The target is a ubiquitin-like domain-containing protein from Lactobacillaceae: MIVEERWIRLELIYQKQSLDLKIRRQMTVAQLDQRLKPLLRQQFGIQTAFQLRLWQRSQKFEGSIGDLAIGDGERLIVELVAN

The starting antibody Fv has a heavy chain (HC) and a light chain (LC), each numbered sequentially: VH: QVQLPESGPRLVKPSETLSLTCSVSGESINLDDYIWTWIRQHPGKGLEWIGNIDYDGNTKYSPSLKTRLTISIDTSKNQFYLRLNSATAADTAVYYCARFGIEYILIGEYVGTDSVWGQGTTVTVSS VL: DIVMTQSPLSLPVTPGEPASISCRSSQSLLARNGYNYLDWYLQKPGQSPQLLIYLASDRASGVPDRFSGSGSGTYFTLKISRVEAEDVGVYYCMQNLQGLPTFGQGTKVEIK

This is the structural model for those sequences.
Amino acid sequence: MIVEERWIRLELIYQKQSLDLKIRRQMTVAQLDQRLKPLLRQQFGIQTAFQLRLWQRSQKFEGSIGDLAIGDGERLIVELVAN
Amino acid sequence: QVQLPESGPRLVKPSETLSLTCSVSGESINLDDYIWTWIRQHPGKGLEWIGNIDYDGNTKYSPSLKTRLTISIDTSKNQFYLRLNSATAADTAVYYCARFGIEYILIGEYVGTDSVWGQGTTVTVSS
Amino acid sequence: DIVMTQSPLSLPVTPGEPASISCRSSQSLLARNGYNYLDWYLQKPGQSPQLLIYLASDRASGVPDRFSGSGSGTYFTLKISRVEAEDVGVYYCMQNLQGLPTFGQGTKVEIK
């Protein structure tokens, strides 16, 4: 029987700053975006729309995190969305 | 569906040990997703947190009770327990067990996101 | 210990009208992750408490959208936009900063 890891550790990067996240693999990217809003405001001063992108990957960061082919230590880049 | 019935003696004599069991059904207690909690409510009064335990046996206790308090867990029986030594009339209350959901955002900073409570059991401390 | 103070302690309501309960903490509940560790519970007569709101403003699963929470730091509010008869009971705020929860004294909501 394979024991599935329920958590994933990700590095969240904005400009020259980084934070270490611990997130459920079953969380969707949409849920993560909502969960991160207060954190990004508090830690980075971001109060506008943003998106998350996998660093140096062509794969889109979307859907359920557990369905993505990523593991612990994967980097997420915070990009502000232009109006 | 998760249920958390509390059980144990409903009458405890002063100076004796108050002992309760929470029997968890509908899911395994051996998960790092939850914290297993005891809360009580004195007659006509509000809620008081007693303490909690994780699946690994790590405990936190209310400072006012910690010198008399032991919480333990048996993952093979899917149960966790409350022992409160040297009972007095002030320990008369409805006792609840509860499951609190754990989430993280930052590593090391967990957040409670839901709870499921037992039905409560009244324990009277009286001679 | 972080002391939680609720106001009012008794709140008679008329069905269909709004209601508001406040909760004040002796210390800020705002963590560095940007969330306030403040939950709201309802204990209906003869029942166990049930979670309504967590992290100050997030509704728990199955909770109607007439319940809303707001606030930050040391002052928080639970609002019911239109009270229904089933909303009677005792409402508690609870903080869980650092994993040592404490509750407010409770607010008894009852029909006038």
């Amino acid at each position: 029987m394979i024991v599935e890891e329920r958590w994933i550790r990700l590095e969240l990067i904005y400009q020259k700053q980084s934070l270490d996240l611990k997130i459920r693999r079953q969380m969707t990217v949409a849920q993560l975006d909502q969960r991160l809003k207060p954190l990004l405001r508090q830690q980075f001063g971001i109060q506008t729309a943003f998106q998350l992108r996998l660093w140096q990957r062509s794969q889109k960061f979307e859907g359920s995190i557990g369905d993505l082919a990523i593991g612990d230590g994967e980097r997420l880049i915070v990009e502000l969305v232009a109006n | 569906q998760v249920q958390l019935p509390e059980s144990g003696p409903r009458l405890v004599k002063p100076s004796e040990t108050l002992s309760l069991t929470c029997s968890v059904s509908g899911e395994s207690i051996n998960l790092d997703d939850y914290i297993w909690t005891w809360i009580r409510q004195h007659p006509g009064k509000g809620l008081e947190w007693i303490g909690n335990i994780d699946y690994d046996g790590n405990t936190k206790y209310s400072p006012s009770l910690k010198t008399r308090l032991t919480i333990s867990i048996d993952t093979s029986k899917n149960q966790f327990y409350l022992r409160l030594n040297s009972a007095t009339a002030a320990d008369t209350a409805v006792y609840y067990c509860a499951r609190f959901g754990i989430e993280y955002i930052l590593i090391g900073e967990y957040v409670g996101t839901d709870s499921v409570w037992g039905q409560g059991t009244t324990v009277t401390v009286s001679s | 210990d972080i002391v939680m103070t609720q106001s009012p302690l008794s709140l008679p309501v008329t069905p269909g009208e709004p209601a508001s309960i406040s909760c004040r903490s002796s210390q800020s509940l705002l963590a560095r992750n940007g969330y306030n560790y403040l939950d709201w519970y309802l204990q209906k007569p003869g029942q166990s408490p049930q979670l309504l709101i967590y992290l100050a403003s997030d509704r728990a699963s199955g909770v109607p959208d007439r319940f809303s929470g707001s606030g930050s730091g040391t002052y928080f509010t639970l609002k019911i936009s239109r009270v229904e008869a089933e909303d009677v009971g005792v409402y508690y705020c609870m903080q869980n900063l650092q994993g040592l929860p404490t509750f407010g004294q409770g607010t008894k909501v009852e029909i006038k």

Nothing here is measured; structures and binding outcomes alike are computational predictions.

Problem: Would HC Glu103Ala/Ile105Pro with LC Asn33Val make a stronger or a weaker candidate?

Solution: Much weaker, the prediction says, with no reliable pose. HC Glu103 loses the charge that pairs with target Arg24, and proline lacks the amide hydrogen HC 105 may need to bond with target Lys22's backbone.

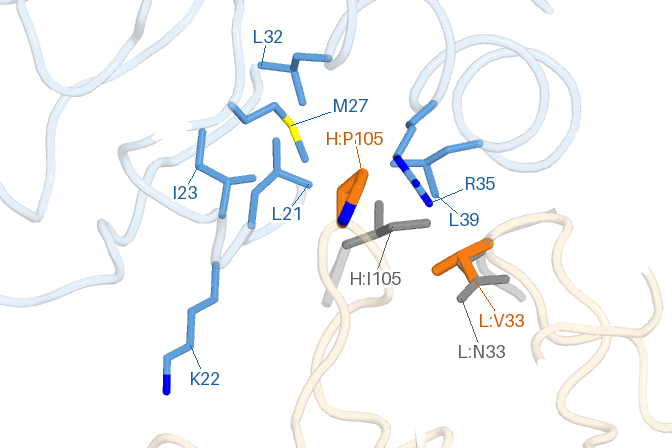
HC Ile105Pro and LC Asn33Val near target Lys22 and Leu39, with old side chains gray, new ones orange and target residues blue. These views use one predicted model apiece and draw its polar contacts as dashes; the discussion ignores those that don't recur across predictions.

Problem: Compared with the starting design, does HC Ile105Glu improve binding?

Solution: Yes, predicted binding improves, making this the current lead. Glutamate keeps the backbone hydrogen bond to target Lys22 and now rests against that lysine, which also gains a salt bridge to HC Asp32. An acid probably suits this positive neighbor.

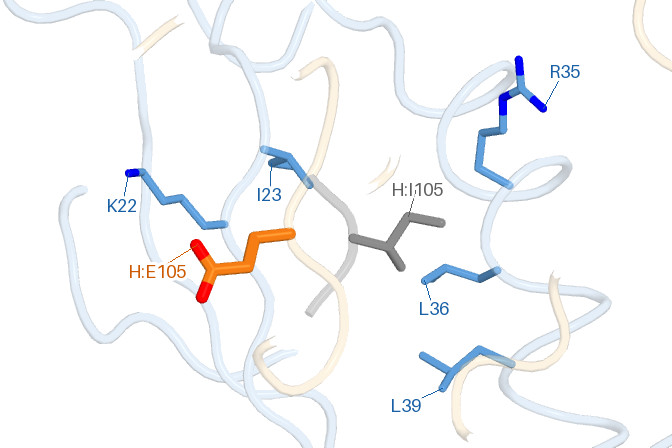
HC Ile105Glu near target Lys22 and Ile23.

Problem: Where does HC Leu31Glu/Asp32Leu with LC Tyr35Trp land relative to the current lead?

Solution: Far below it, as modelled. HC Glu31 gains a salt bridge to target Arg6, but HC 32 trades its polar bonds to target Trp7 and Lys22 for nonpolar contact with that tryptophan. LC Trp35 retains the tyrosine's contacts.

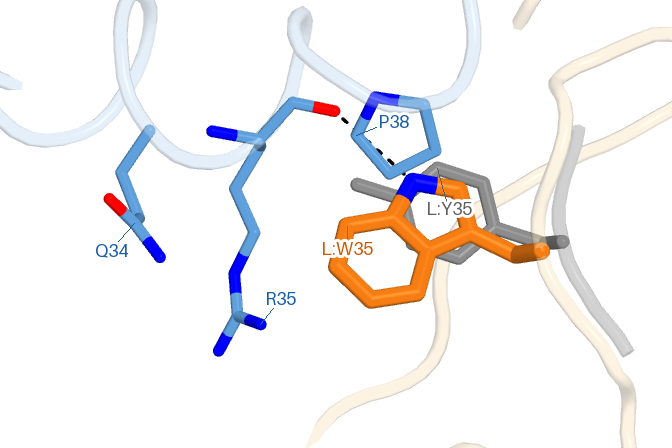
LC Tyr35Trp near target Arg35 and Pro38.

Problem: Does binding rise after LC Tyr35Glu?

Solution: No, predicted binding falls sharply. Tyrosine lies against target Arg35 and Pro38 and hydrogen-bonds to the arginine's backbone, while glutamate keeps only the proline contact. The ring's reach and surface apparently matter more than a complementary charge.

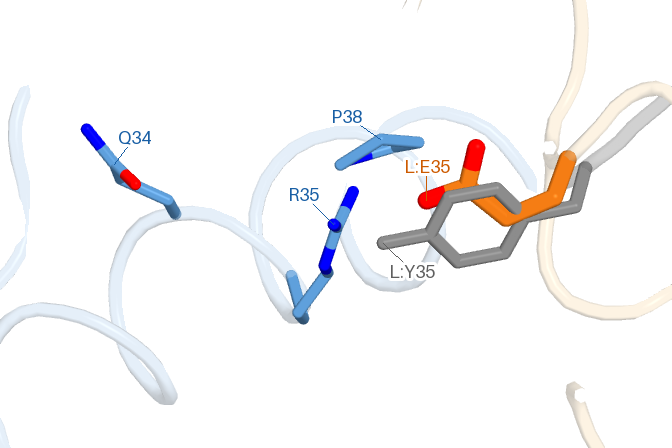
LC Tyr35Glu near target Arg35 and Pro38.

Problem: Would HC Asp32Tyr/Thr113Lys with LC Asp58Trp hurt the binder's grip?

Solution: Yes, badly, in a prediction that yields no dependable pose. The acids that pair with target Lys22 and Arg35 disappear, and the new lysine may repel that arginine.

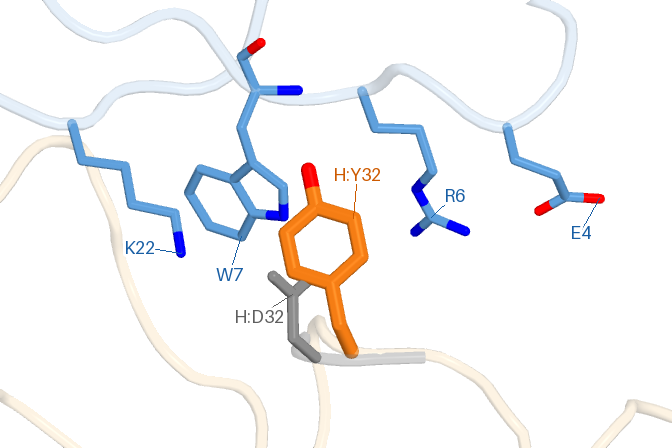
HC Asp32Tyr, overlaid on the earlier design's pose, near target Trp7 and Lys22.

Problem: Does HC Leu31Ala/Leu106Val with LC Arg32Lys affect binding?

Solution: It seems to: predicted binding weakens greatly, and the pose is uncertain. Both leucines only graze the target in the lead, and LC Arg32 bonds to target Gln43 through its backbone, so the contacts do not explain the drop.

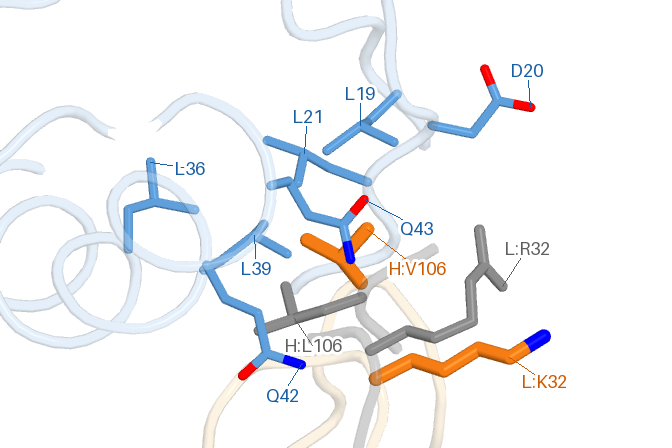
HC Leu106Val and LC Arg32Lys near target Leu21 and Gln43.

Problem: Would HC Asp56Asn/Glu103Asp/Gly112Phe be a stronger or a weaker candidate?

Solution: Stronger, by prediction, and all three mutations carry forward. HC Glu103 only brushes the target in the preceding lead, whereas the shorter aspartate forms salt bridges with target Arg24 and Arg35. The other two positions make no lasting contact, though no mutation's share is isolated.

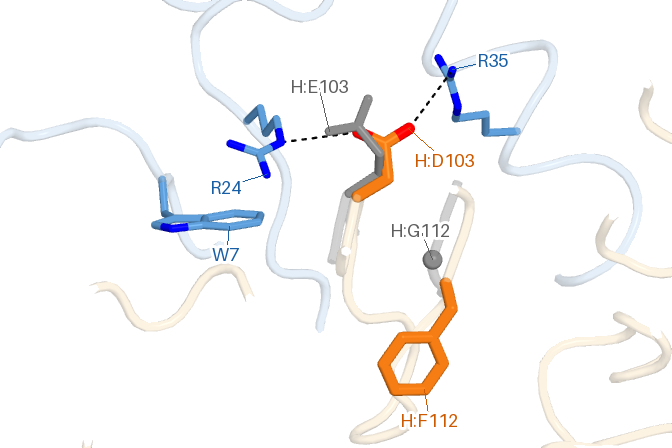
HC Glu103Asp/Gly112Phe with target Arg24 and Arg35.

Problem: Against the current lead, does HC Ile102Met/Ile107Tyr with LC Leu30His improve binding?

Solution: No, computed binding declines steeply. Both HC replacements preserve their contacts, but LC His30 largely loses the leucine's hold on target Gln42, and HC Asp103 stops pairing with target Arg35. Either loss could contribute.

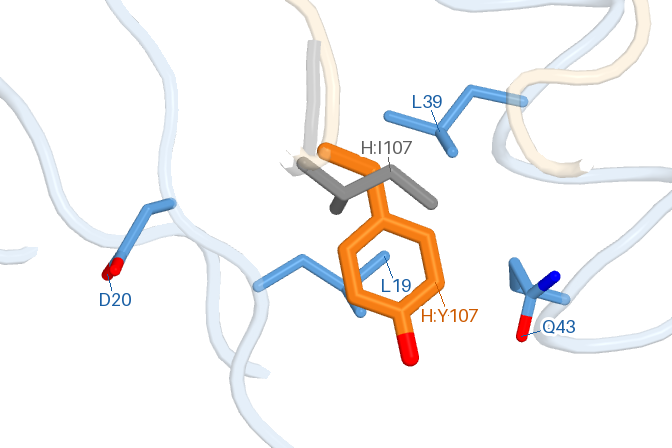
HC Ile107Tyr near target Leu19, Leu39 and Gln43.

Problem: Where does HC Leu106Glu/Ile107Thr with LC Gly34Ser land relative to the current lead?

Solution: Far below it in the prediction, without a settled pose. Together, HC Leu106 and Ile107 cover target Leu19 and Leu39. Burying charged or polar groups against this greasy patch is probably costly.

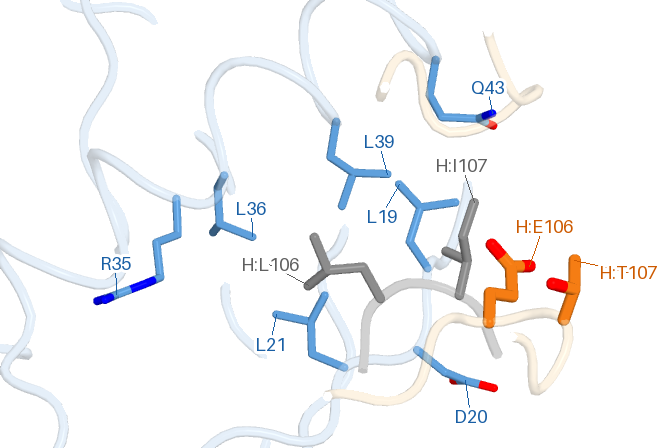
HC Leu106Glu/Ile107Thr, overlaid on the earlier design's pose, near target Leu19 and Leu39.

Problem: Does binding rise after HC Asp103Glu with LC Arg32Tyr/Asn33Lys?

Solution: No, it is predicted to plunge, and no convincing pose emerges. Lengthening HC Asp103 may disturb its salt bridges, although earlier leads tolerate glutamate. The LC mutations could also distort a loop whose backbone bonds to target Gln43 and Leu39.

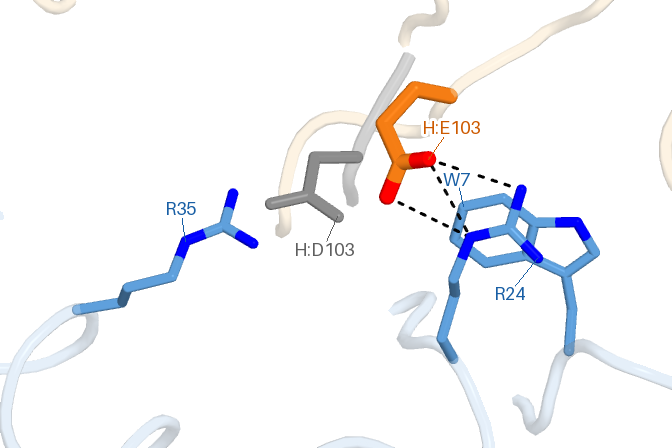
HC Asp103Glu near target Arg24 and Arg35.

Problem: Would HC Tyr104Phe/Leu106Val/Ile107Leu hurt the binder's grip?

Solution: Yes, modelled binding is much weaker. Most nonpolar contacts survive, but backbone hydrogen bonds vanish between HC 107 and target Asp20 and between LC Asn33 and target Leu39. HC Asp103 also loses its bridge to target Arg24. Even conservative swaps may shift how the loops sit.

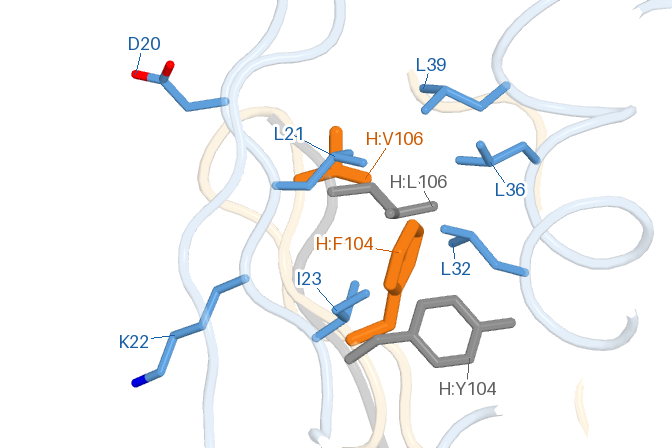
HC Tyr104Phe/Leu106Val near target Leu21, Ile23 and Leu39.

Problem: Does LC Tyr35Trp alone affect binding?

Solution: It seems to: predicted binding weakens severely, leaving the pose in doubt. The larger ring may fit poorly against target Arg35 and Pro38. It keeps those contacts in the earlier triple mutant, but that candidate also fares badly.

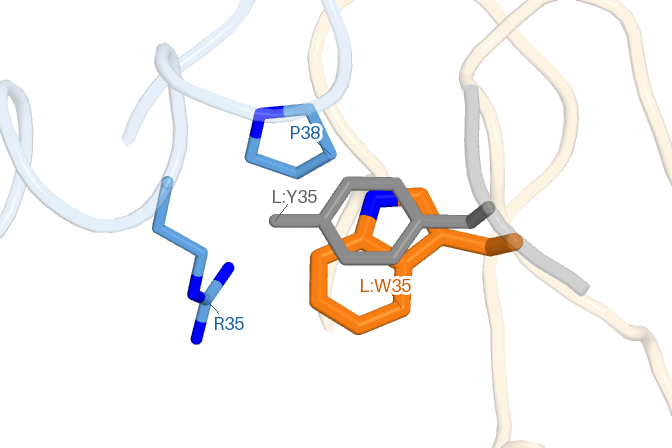
LC Tyr35Trp beside target Arg35 and Pro38.

Problem: Would HC Tyr104Leu/Ser115Val with LC Asp58Glu be a stronger or a weaker candidate?

Solution: Stronger, as computed, and it becomes the current lead. HC Leu104 keeps contact with target Ile23 and Arg35 and adds target Met27, plausibly a better hydrophobic fit. HC Val115 makes no stable contact, LC Glu58 skims target Arg35, and HC Asp103 gives up its bridge to target Arg24. The gain belongs to the combination.

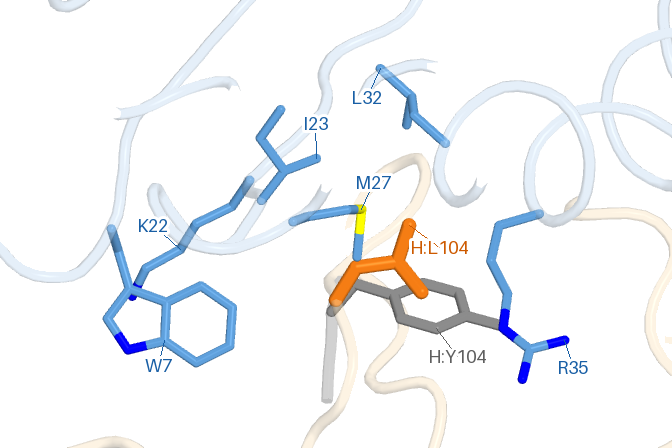
HC Tyr104Leu near target Ile23, Met27 and Arg35.

Problem: Compared with the current lead, does HC Asp103Asn/Ile107Tyr with LC Gly34Tyr improve binding?

Solution: No, expected binding declines sharply, with no trustworthy pose. Neutral asparagine cannot keep the salt bridge to target Arg35, and the new tyrosines may crowd the area around target Leu39.

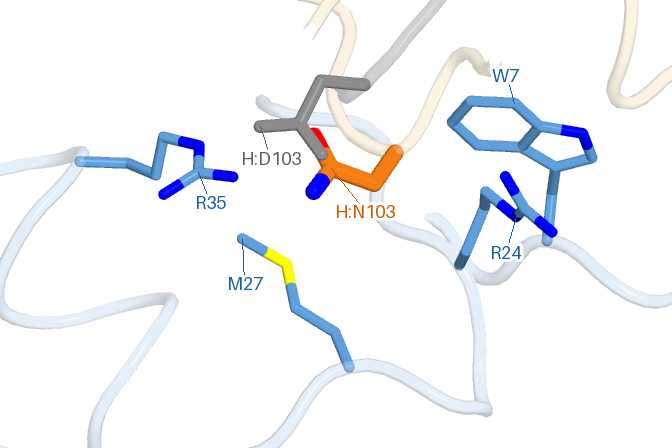
HC Asp103Asn near target Arg24 and Arg35.

Problem: Where does HC Leu104Gly/Ile107Leu with LC Tyr35Asn land relative to the current lead?

Solution: Far below it, by prediction. Glycine abandons the contacts with target Ile23, Met27 and Arg35, and LC Asn35 hardly reaches target Pro38. HC Leu107 again lacks the backbone bond to target Asp20, suggesting that isoleucine's branching helps align the loop.

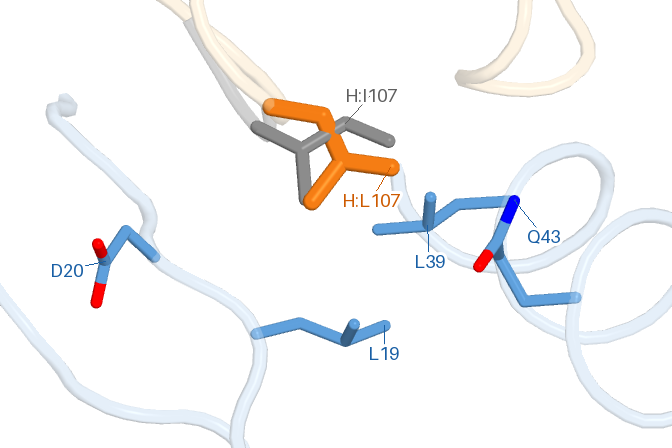
HC Ile107Leu near target Leu19, Asp20 and Leu39.

Problem: Does binding rise after HC Leu106Asn with LC Tyr54Gln/Leu55Lys?

Solution: No, computed binding falls a long way, and the pose is unresolved. A polar residue replaces the leucine touching target Leu39. Target Arg35 loses its hydrogen-bond partner, LC Tyr54, and may be repelled by the new lysine.

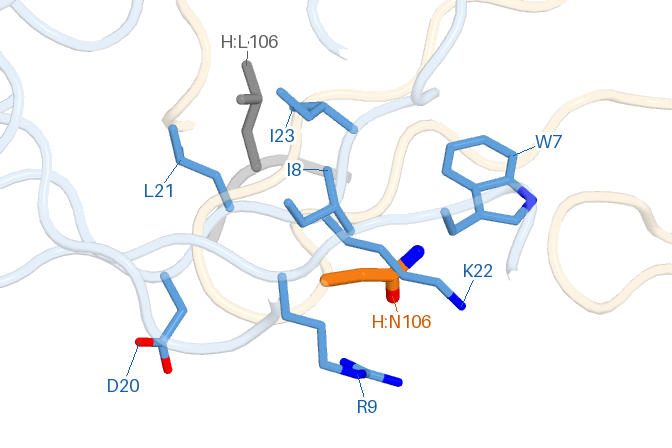
HC Leu106Asn, overlaid on the earlier design's pose, with target Asp20, Leu21 and Lys22.

Problem: Would HC Asp32Trp/Ile102Tyr with LC Gly34Leu hurt the binder's grip?

Solution: Yes, predicted binding is far weaker, with no credible pose. HC Asp32 hydrogen-bonds to target Trp7 and HC Ile102 leans on it, so two large rings may overfill that space. Replacing LC Gly34 could also strain its loop.

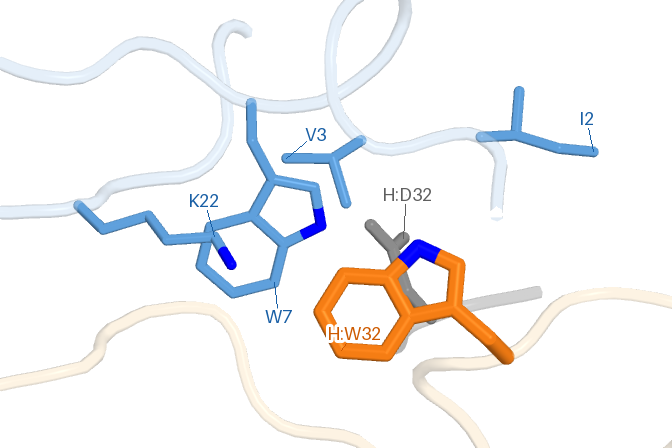
HC Asp32Trp near target Trp7 and Lys22.

The best design carries HC Asp56Asn/Glu103Asp/Tyr104Leu/Ile105Glu/Gly112Phe/Ser115Val and LC Asp58Glu, and is predicted to bind far better than the start: VH: QVQLPESGPRLVKPSETLSLTCSVSGESINLDDYIWTWIRQHPGKGLEWIGNIDYNGNTKYSPSLKTRLTISIDTSKNQFYLRLNSATAADTAVYYCARFGIDLELIGEYVFTDVVWGQGTTVTVSS VL: DIVMTQSPLSLPVTPGEPASISCRSSQSLLARNGYNYLDWYLQKPGQSPQLLIYLASERASGVPDRFSGSGSGTYFTLKISRVEAEDVGVYYCMQNLQGLPTFGQGTKVEIK

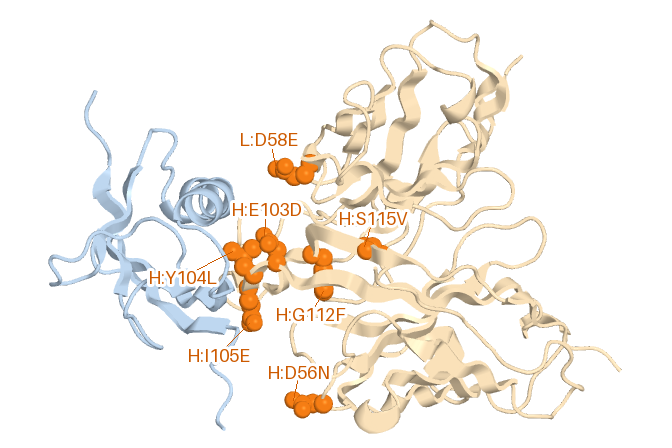
The final complex, with the target pale blue, the binder pale orange and side chains that differ from the start as orange spheres.

The predictions favor an interface built on HC 102 to 107, whose backbone bonds to target Asp20, Lys22 and Arg24. Acids suit the target's basic residues: HC Asp33 meets target Arg6 and Arg24, HC Asp103 meets target Arg35, and HC Glu105, the only individually demonstrated gain, meets target Lys22. Aliphatic side chains suit the rest, with HC Ile102 on target Trp7, HC Leu104 on target Ile23 and Met27, and HC Leu106 and Ile107 over target Leu19 and Leu39.

Around that loop, they favor keeping HC Asp32, LC Tyr54, the backbone bonds of LC Arg32 and Asn33, and especially LC Tyr35, where glutamate and tryptophan each do harm alone. The combined mutations suggest, less firmly, avoiding polar residues on the leucine patch, lysines near target Arg35, and extra bulk at HC 32, 102 and 107 or LC 34.